Side-chain requirements of a minibinder against a sulfurtransferase

The binding site on this gammaproteobacterial sulfurtransferase poses a mixed chemical problem. Nonpolar side chains lie among lysines, hydroxyl groups and exposed backbone, so a binder must cover greasy surface while compensating any polar groups that it takes away from water. The variants below each alter one residue of the parent, meaning the best design so far. Structures and outcomes alike come from computation, and none is measured in an assay.

Target sequence: MLLPDHRRIAVDQDGFLLSLTDWNAEVAAAIARADSIELTSAHWEIITLVQDFYQQTGLSPATRALVKLVAQQAGPDKGKSIYLMKLFGGKPALSISRIAGLPRPANCF

Starting minibinder, 83 residues: ERYERIGRELLERAERMLATGVDPEEFLALIREFREKMAEKMEEEQRLMLDEYIPDFLRDGEGDNAKGYAEVFAKFILRVLRQ

Here is the predicted structure of the unmutated complex.
């Protein structure tokens, strides 16, 4: 993946970082734009919540856990499918993990 | 193939509802039909997302909210058809 400053970042076939230490805000924005997402403060609120969850648990949350996490940490109005789908599309857990520089979501809950 | 045809027919129904008014009972039937007939075309996360979407729609998919749900679902159908 080629950044605007012409640095190359290694990603797998699905766009996940091969080295999570390559992540920064510019990388996140580049990953999001590859999926036609322009990151806003609303996106960053969710990305940060998921990054904090990963730091505490070692897991990137799958769909149901993601909805619950957002409802608990950002409020019930944001912890809804329609809110997350408007921001991240039909696969929010995958998109958020990719953009946040995390491993693919764990599907155990 | 046949998933393309089925999916396009369901998309057209969603688009007609957006143009003429979203009846919650008709829209719920559309969502359930898509889930049943297009299940094999969907990825696991897409199916899991519908499992959150349907209850959310039942709770607050009335009035002006119904249109917002239908808009999101039409985009969801398009995504499934293109993968």

The binder meets the target mainly through its third and fourth helices, which face target Thr63 and the stretch from Lys80 to Leu94.

(1) The first replacement is Glu45 to Tyr, in binder helix 3. The glutamate rests against target Lys91, Ala93 and Leu94 and hydrogen-bonds to the Ala93 backbone. Computed against the parent, the outcome is strongly negative for binding. The variant has no reliable pose, so its contacts are unknown. A bulky ring probably cannot reproduce the close approach of a carboxylate to the backbone.

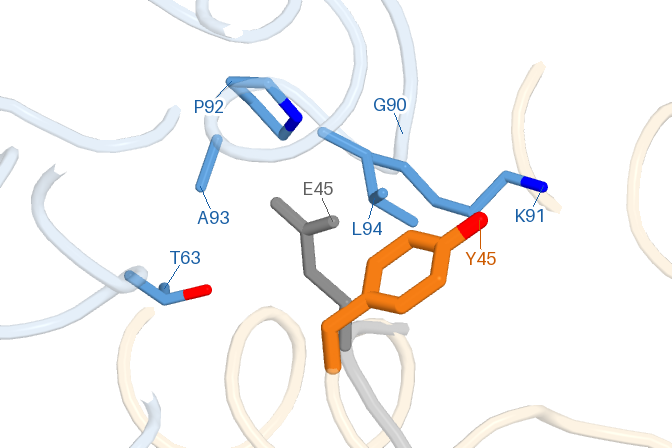
Glu45 (gray) to Tyr (orange), laid onto the parent's pose, with target Thr63 and Gly90 through Leu94 in blue. Dashes in these pictures mark polar contacts in a single prediction; the discussion ignores those that don't recur across predictions.

(2) Tyr69 to Asn alters a helix 4 residue that lies against target Ile82. The binder carrying it is predicted to bind far less favorably than the parent, and its position on the target becomes uncertain. A short, polar amide is presumably a poor substitute for a broad ring over the isoleucine.

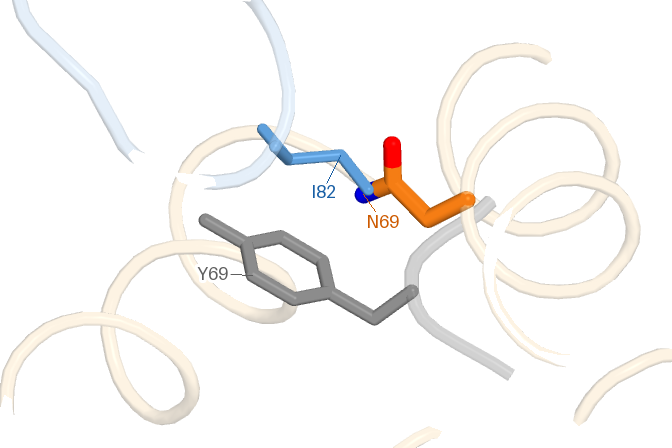
Tyr69 to Asn beside target Ile82.

(3) Val72 to Ala shortens a helix 4 side chain that touches target Ile82, Met85 and Lys86. The replacement seems to hurt predicted binding severely. No dependable complex emerges, but the missing methyl groups would plausibly leave a gap over the nonpolar surface. The starting design remains the parent.

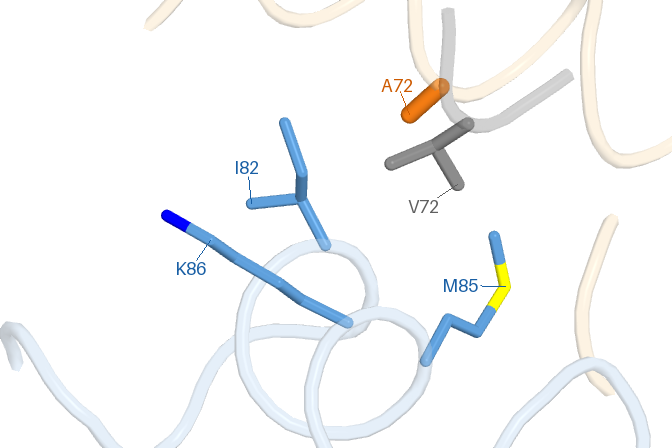
Val72 to Ala with target Ile82, Met85 and Lys86.

(4) Glu52 to Leu falls in helix 3, where the glutamate only grazes target Thr63, Arg64, Val67 and Ser81. Relative to the parent, the computed effect on binding is positive, and Leu52 is carried forward. Leucine touches the same residues just as lightly, while binder Glu45 gains packing against target Thr63 and loses it against Leu94. These contacts do not clearly explain the gain; leucine may simply cost less to shield from water than a carboxylate.

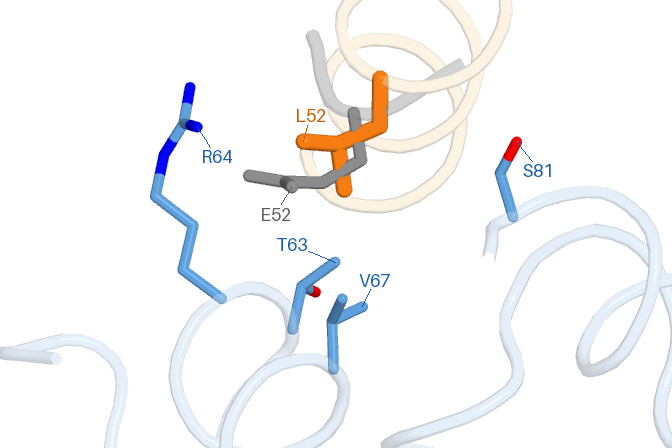
Glu52 to Leu near target Thr63, Arg64, Val67 and Ser81.

(5) Phe76 to Thr exchanges a helix 4 ring that covers target Met85 and Gly90. Computationally, this variant binds comparably to the parent, which keeps Phe76. Threonine only brushes Met85, and binder Asp56 loses a contact with target Lys80. The ring's packing therefore appears to contribute little on balance.

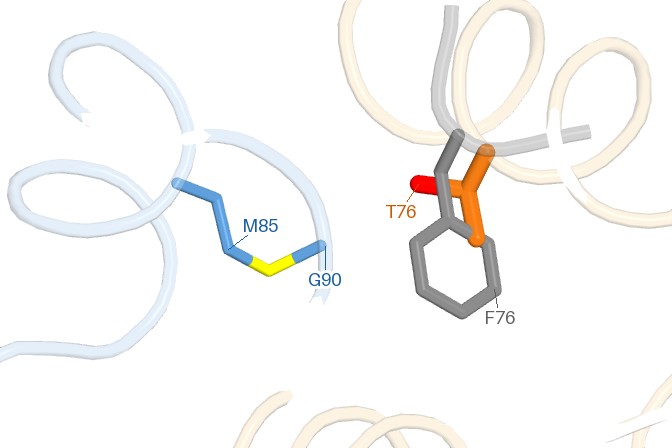
Phe76 to Thr with target Met85 and Gly90.

(6) Met49 to Glu changes a helix 3 residue seated among target Thr63, Ser81, Met85 and Pro92. Modelled binding suffers greatly, and the binder cannot be placed with confidence. The likely cause is that a charge now occupies a sheltered position suited to a flexible, nonpolar chain.

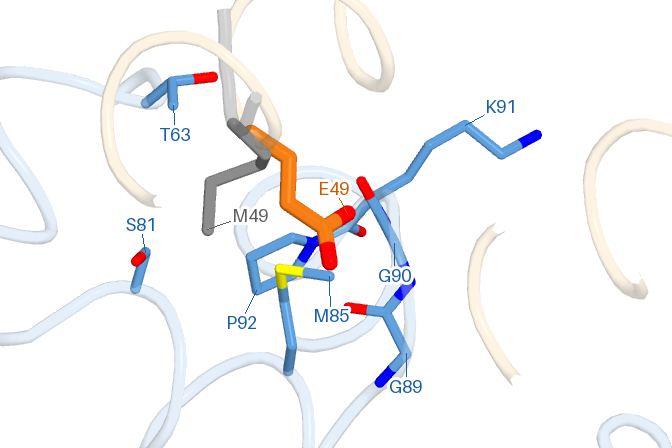
Met49 to Glu, laid onto the parent's pose, with target residues including Thr63, Ser81, Met85 and Pro92.

(7) Tyr69 to Val puts a branched aliphatic side chain where the ring meets target Ile82. The computed result is far poorer binding than the parent's, without a trustworthy pose. Nonpolar character alone seems insufficient here: valine has less reach than tyrosine, and its branching near the backbone is awkward in a helix.

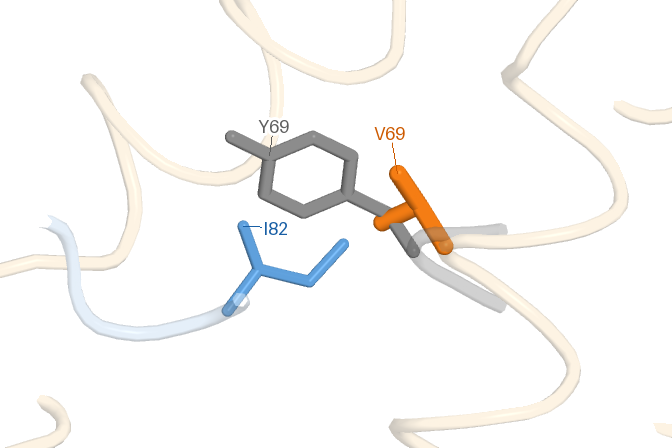
Tyr69 to Val, superimposed on the parent's pose, beside target Ile82.

(8) Tyr69 to Arg brings a long, cationic side chain to the same contact with target Ile82. This binder is expected to bind much less favorably than the parent, and its placement is unresolved. Length apparently does not replace the ring, and nearby target lysines may repel the added charge.

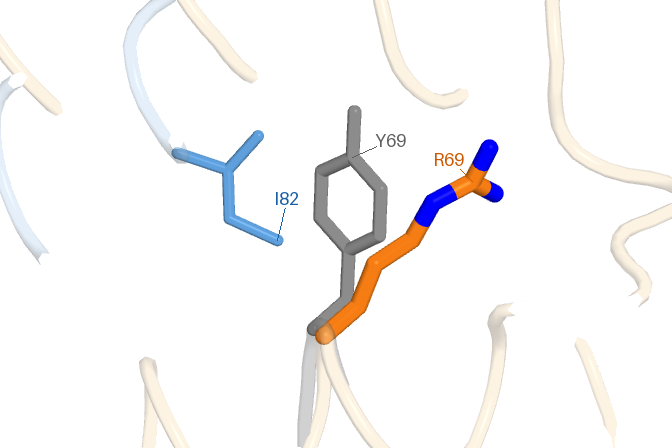
Tyr69 to Arg, laid onto the parent's pose, beside target Ile82.

(9) Glu45 to Phe replaces a glutamate that, in the present parent, contacts target Thr63, Lys91 and Ala93 and hydrogen-bonds to Thr63 and the backbone of Ala93 and Leu94. The change appears very damaging to predicted binding, and no credible pose results. As with tyrosine, the ring probably crowds the site while forfeiting the carboxylate's hydrogen bonds.

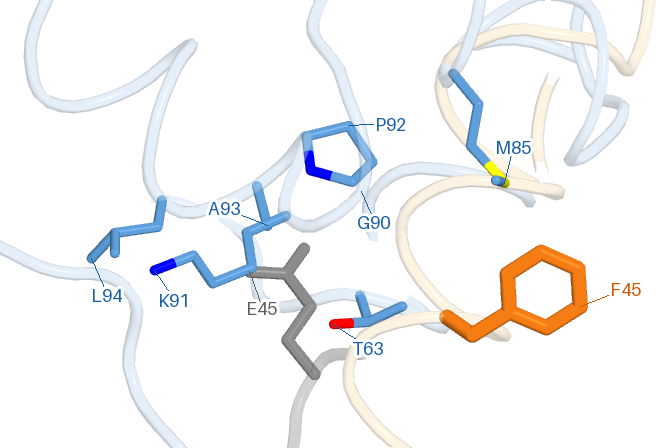
Glu45 to Phe, superimposed on the parent's pose, with target Thr63, Met85 and Gly90 through Leu94.

(10) Tyr53 to Phe removes the hydroxyl from a helix 3 ring that lies against target Ile82 and Met85. Compared with the parent, the outcome is positive for computed binding, and Phe53 joins Leu52 in the new parent. The ring keeps its contact with Met85 and now meets Ser81 instead of Ile82. Plausibly the hydroxyl is costly to bury, and the ring settles better without it.

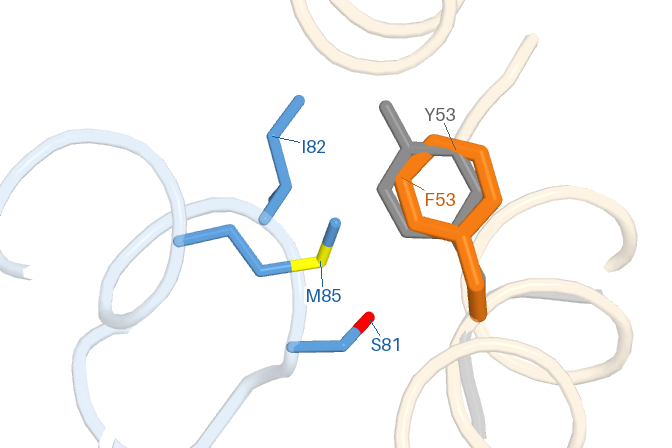
Tyr53 to Phe with target Ser81, Ile82 and Met85.

(11) Gly68 to Asp adds a side chain to helix 4 at a point of marginal contact with target Ile82. The variant is modelled to bind about as well as the parent, so Gly68 stays. Aspartate forms a salt bridge with target Lys86, but such a pair may gain little over the interactions that both charges already make with water.

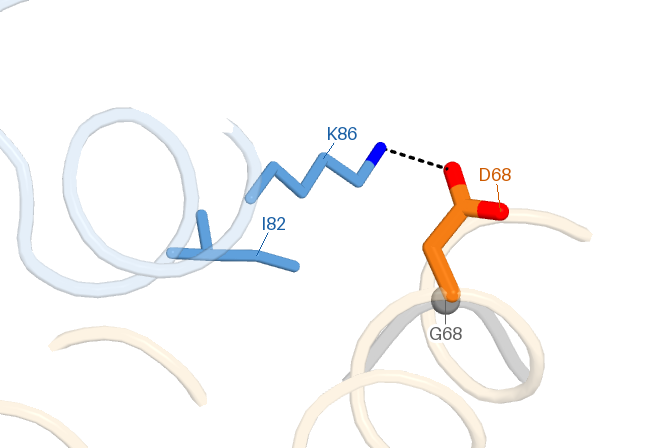
Gly68 to Asp with target Ile82 and Lys86.

(12) Leu48 to Glu alters a helix 3 residue that leans on target Thr63. The replacement seems not to matter for predicted binding and is not retained. Glutamate preserves the contact and adds a hydrogen bond to Thr63, whose value may be offset by partial dehydration of the carboxylate.

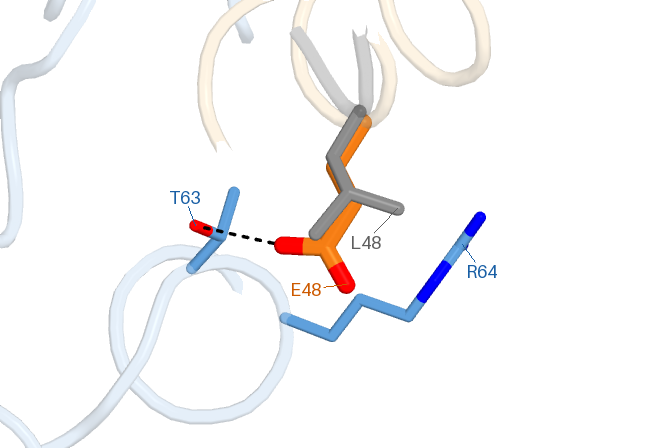
Leu48 to Glu with target Thr63 and Arg64.

(13) Asp56 to Glu lengthens a helix 3 acid that hydrogen-bonds to the side chain and backbone of target Ser81. Computed against the parent, binding is flat, and Asp56 stays. Glutamate keeps those bonds, adds one to the Ile82 backbone and lies against Lys80 and Ser81, while binder Phe53 loses its contact with Ser81. Either acid seems able to satisfy the serine.

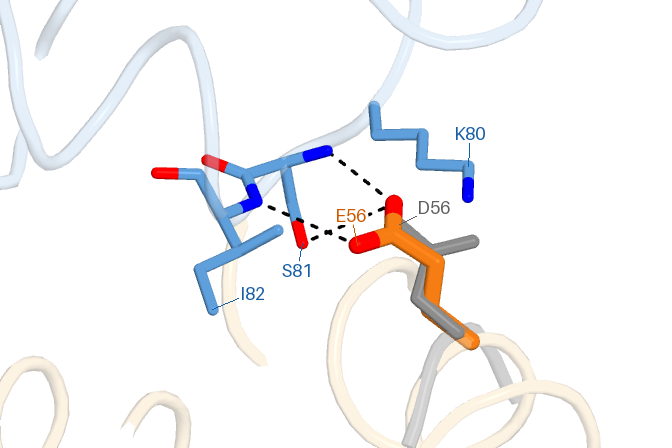
Asp56 to Glu with target Lys80, Ser81 and Ile82.

(14) Tyr69 to Phe takes the hydroxyl off the ring that covers target Ile82. The resulting binder is predicted to bind comparably to the parent, which keeps Tyr69. Phenylalanine maintains the Ile82 contact, and binder Arg59 comes close to the like charge of target Lys80. Set beside asparagine, valine and arginine, this result suggests that the aromatic ring matters and its hydroxyl is dispensable.

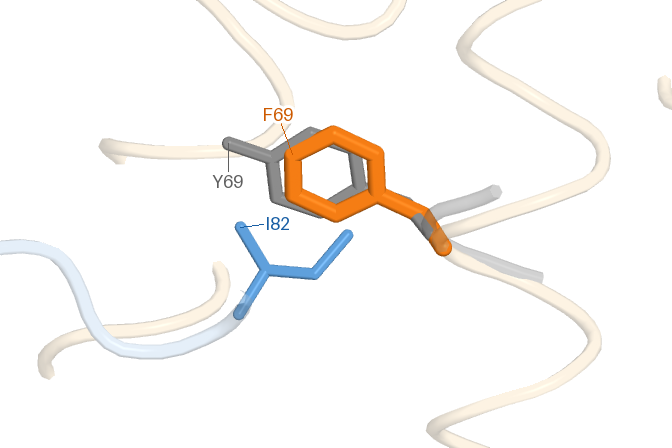
Tyr69 to Phe beside target Ile82.

(15) Leu48 to Ile moves the branch point of the side chain adjoining target Thr63. It appears to make little difference to modelled binding, and the parent is unchanged. Isoleucine touches target Arg64 as well as Thr63, so the position seems to accept several medium-sized side chains without rewarding their extra contacts.

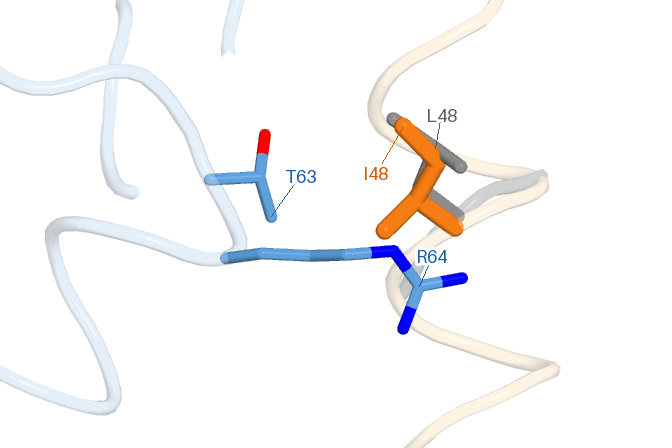
Leu48 to Ile with target Thr63 and Arg64.

(16) Leu48 to Trp places an indole at that same contact with target Thr63. The computed effect on binding is negative relative to the parent. Tryptophan keeps the contact and reaches target Asn107, but binder Glu45 loses its packing against Thr63, as does binder Phe53 against Ser81. The large ring may nudge helix 3 out of its preferred seat.

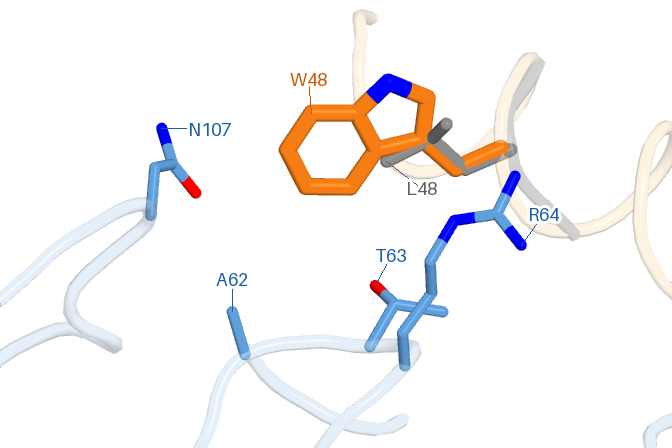
Leu48 to Trp with target Ala62, Thr63, Arg64 and Asn107.

(17) Met49 to Arg substitutes another long, flexible side chain for the one lying among target Thr63, Ser81, Met85 and Pro92. Computationally, this binder fares far worse than the parent and has no well-defined pose. Since glutamate does likewise, the site probably disfavors a buried charge of either sign, and arginine's size may add to the difficulty.

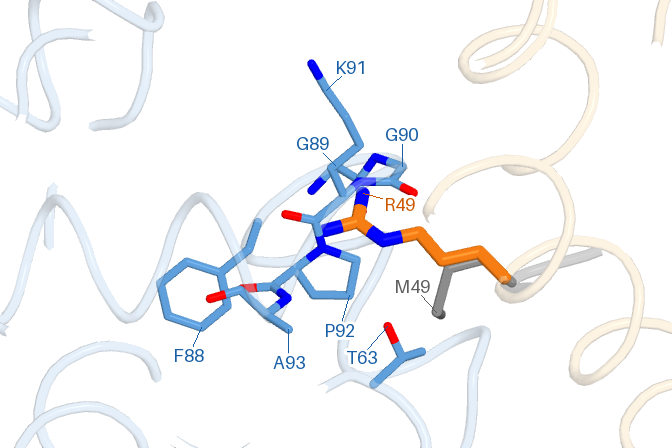
Met49 to Arg, laid onto the parent's pose, with target Thr63 and Phe88 through Ala93.

(18) Asp56 to His puts an imidazole in place of the carboxylate bonded to the side chain and backbone of target Ser81. The replacement seems to weaken predicted binding sharply, and no new contacts can be assigned reliably. Unlike either acid, the mostly neutral ring is probably unable to accept hydrogen bonds from both groups at once.

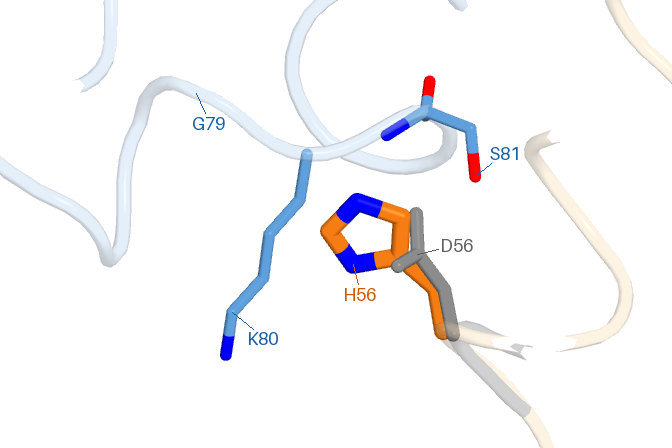
Asp56 to His, superimposed on the parent's pose, with target Gly79, Lys80 and Ser81.

The best design overall carries Glu52 to Leu and Tyr53 to Phe. Its interface is modelled with confidence, and it is predicted to bind far better than the starting design.

Final sequence: ERYERIGRELLERAERMLATGVDPEEFLALIREFREKMAEKMEEEQRLMLDLFIPDFLRDGEGDNAKGYAEVFAKFILRVLRQ

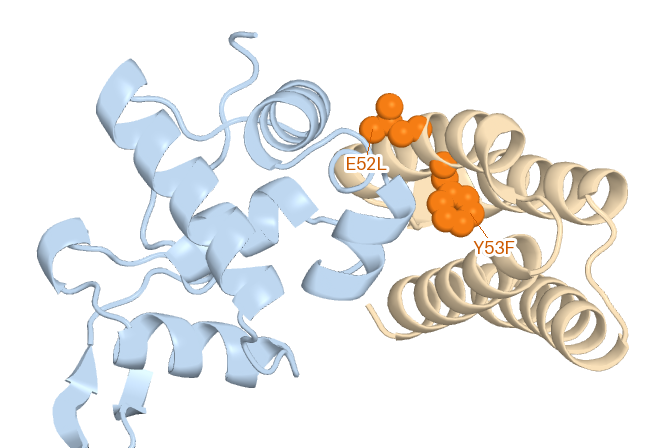
The final complex, with the target in pale blue, the binder in pale orange and binder Leu52 and Phe53 as orange spheres.

The predictions favor a nonpolar center flanked by carboxylates that reach the target's backbone. At the center, binder Met49 supplies a flexible, uncharged chain near target Met85 and Pro92, Val72 supplies nonpolar bulk against Ile82 and Met85, and position 69 presents an aromatic ring, Tyr or Phe, to Ile82. Binder position 53 does better with Phe than Tyr, and position 52 with Leu than Glu. On the flanks, binder Glu45 engages target Thr63 and the backbone of Ala93 and Leu94, while Asp or Glu at position 56 engages Ser81.

Binder positions 48, 68 and 76 are more permissive, and added polar contacts at the first two bring no predicted gain. Salt bridges from binder Glu43, Asp60 and Arg79 to target Lys91, Lys80 and Asp35, respectively, persist, but no variant tests their worth. The changes to avoid in the binder, according to the predictions, are aromatic rings at 45, tryptophan at 48, charge at 49, histidine at 56, loss of the ring at 69 and shortening to alanine at 72.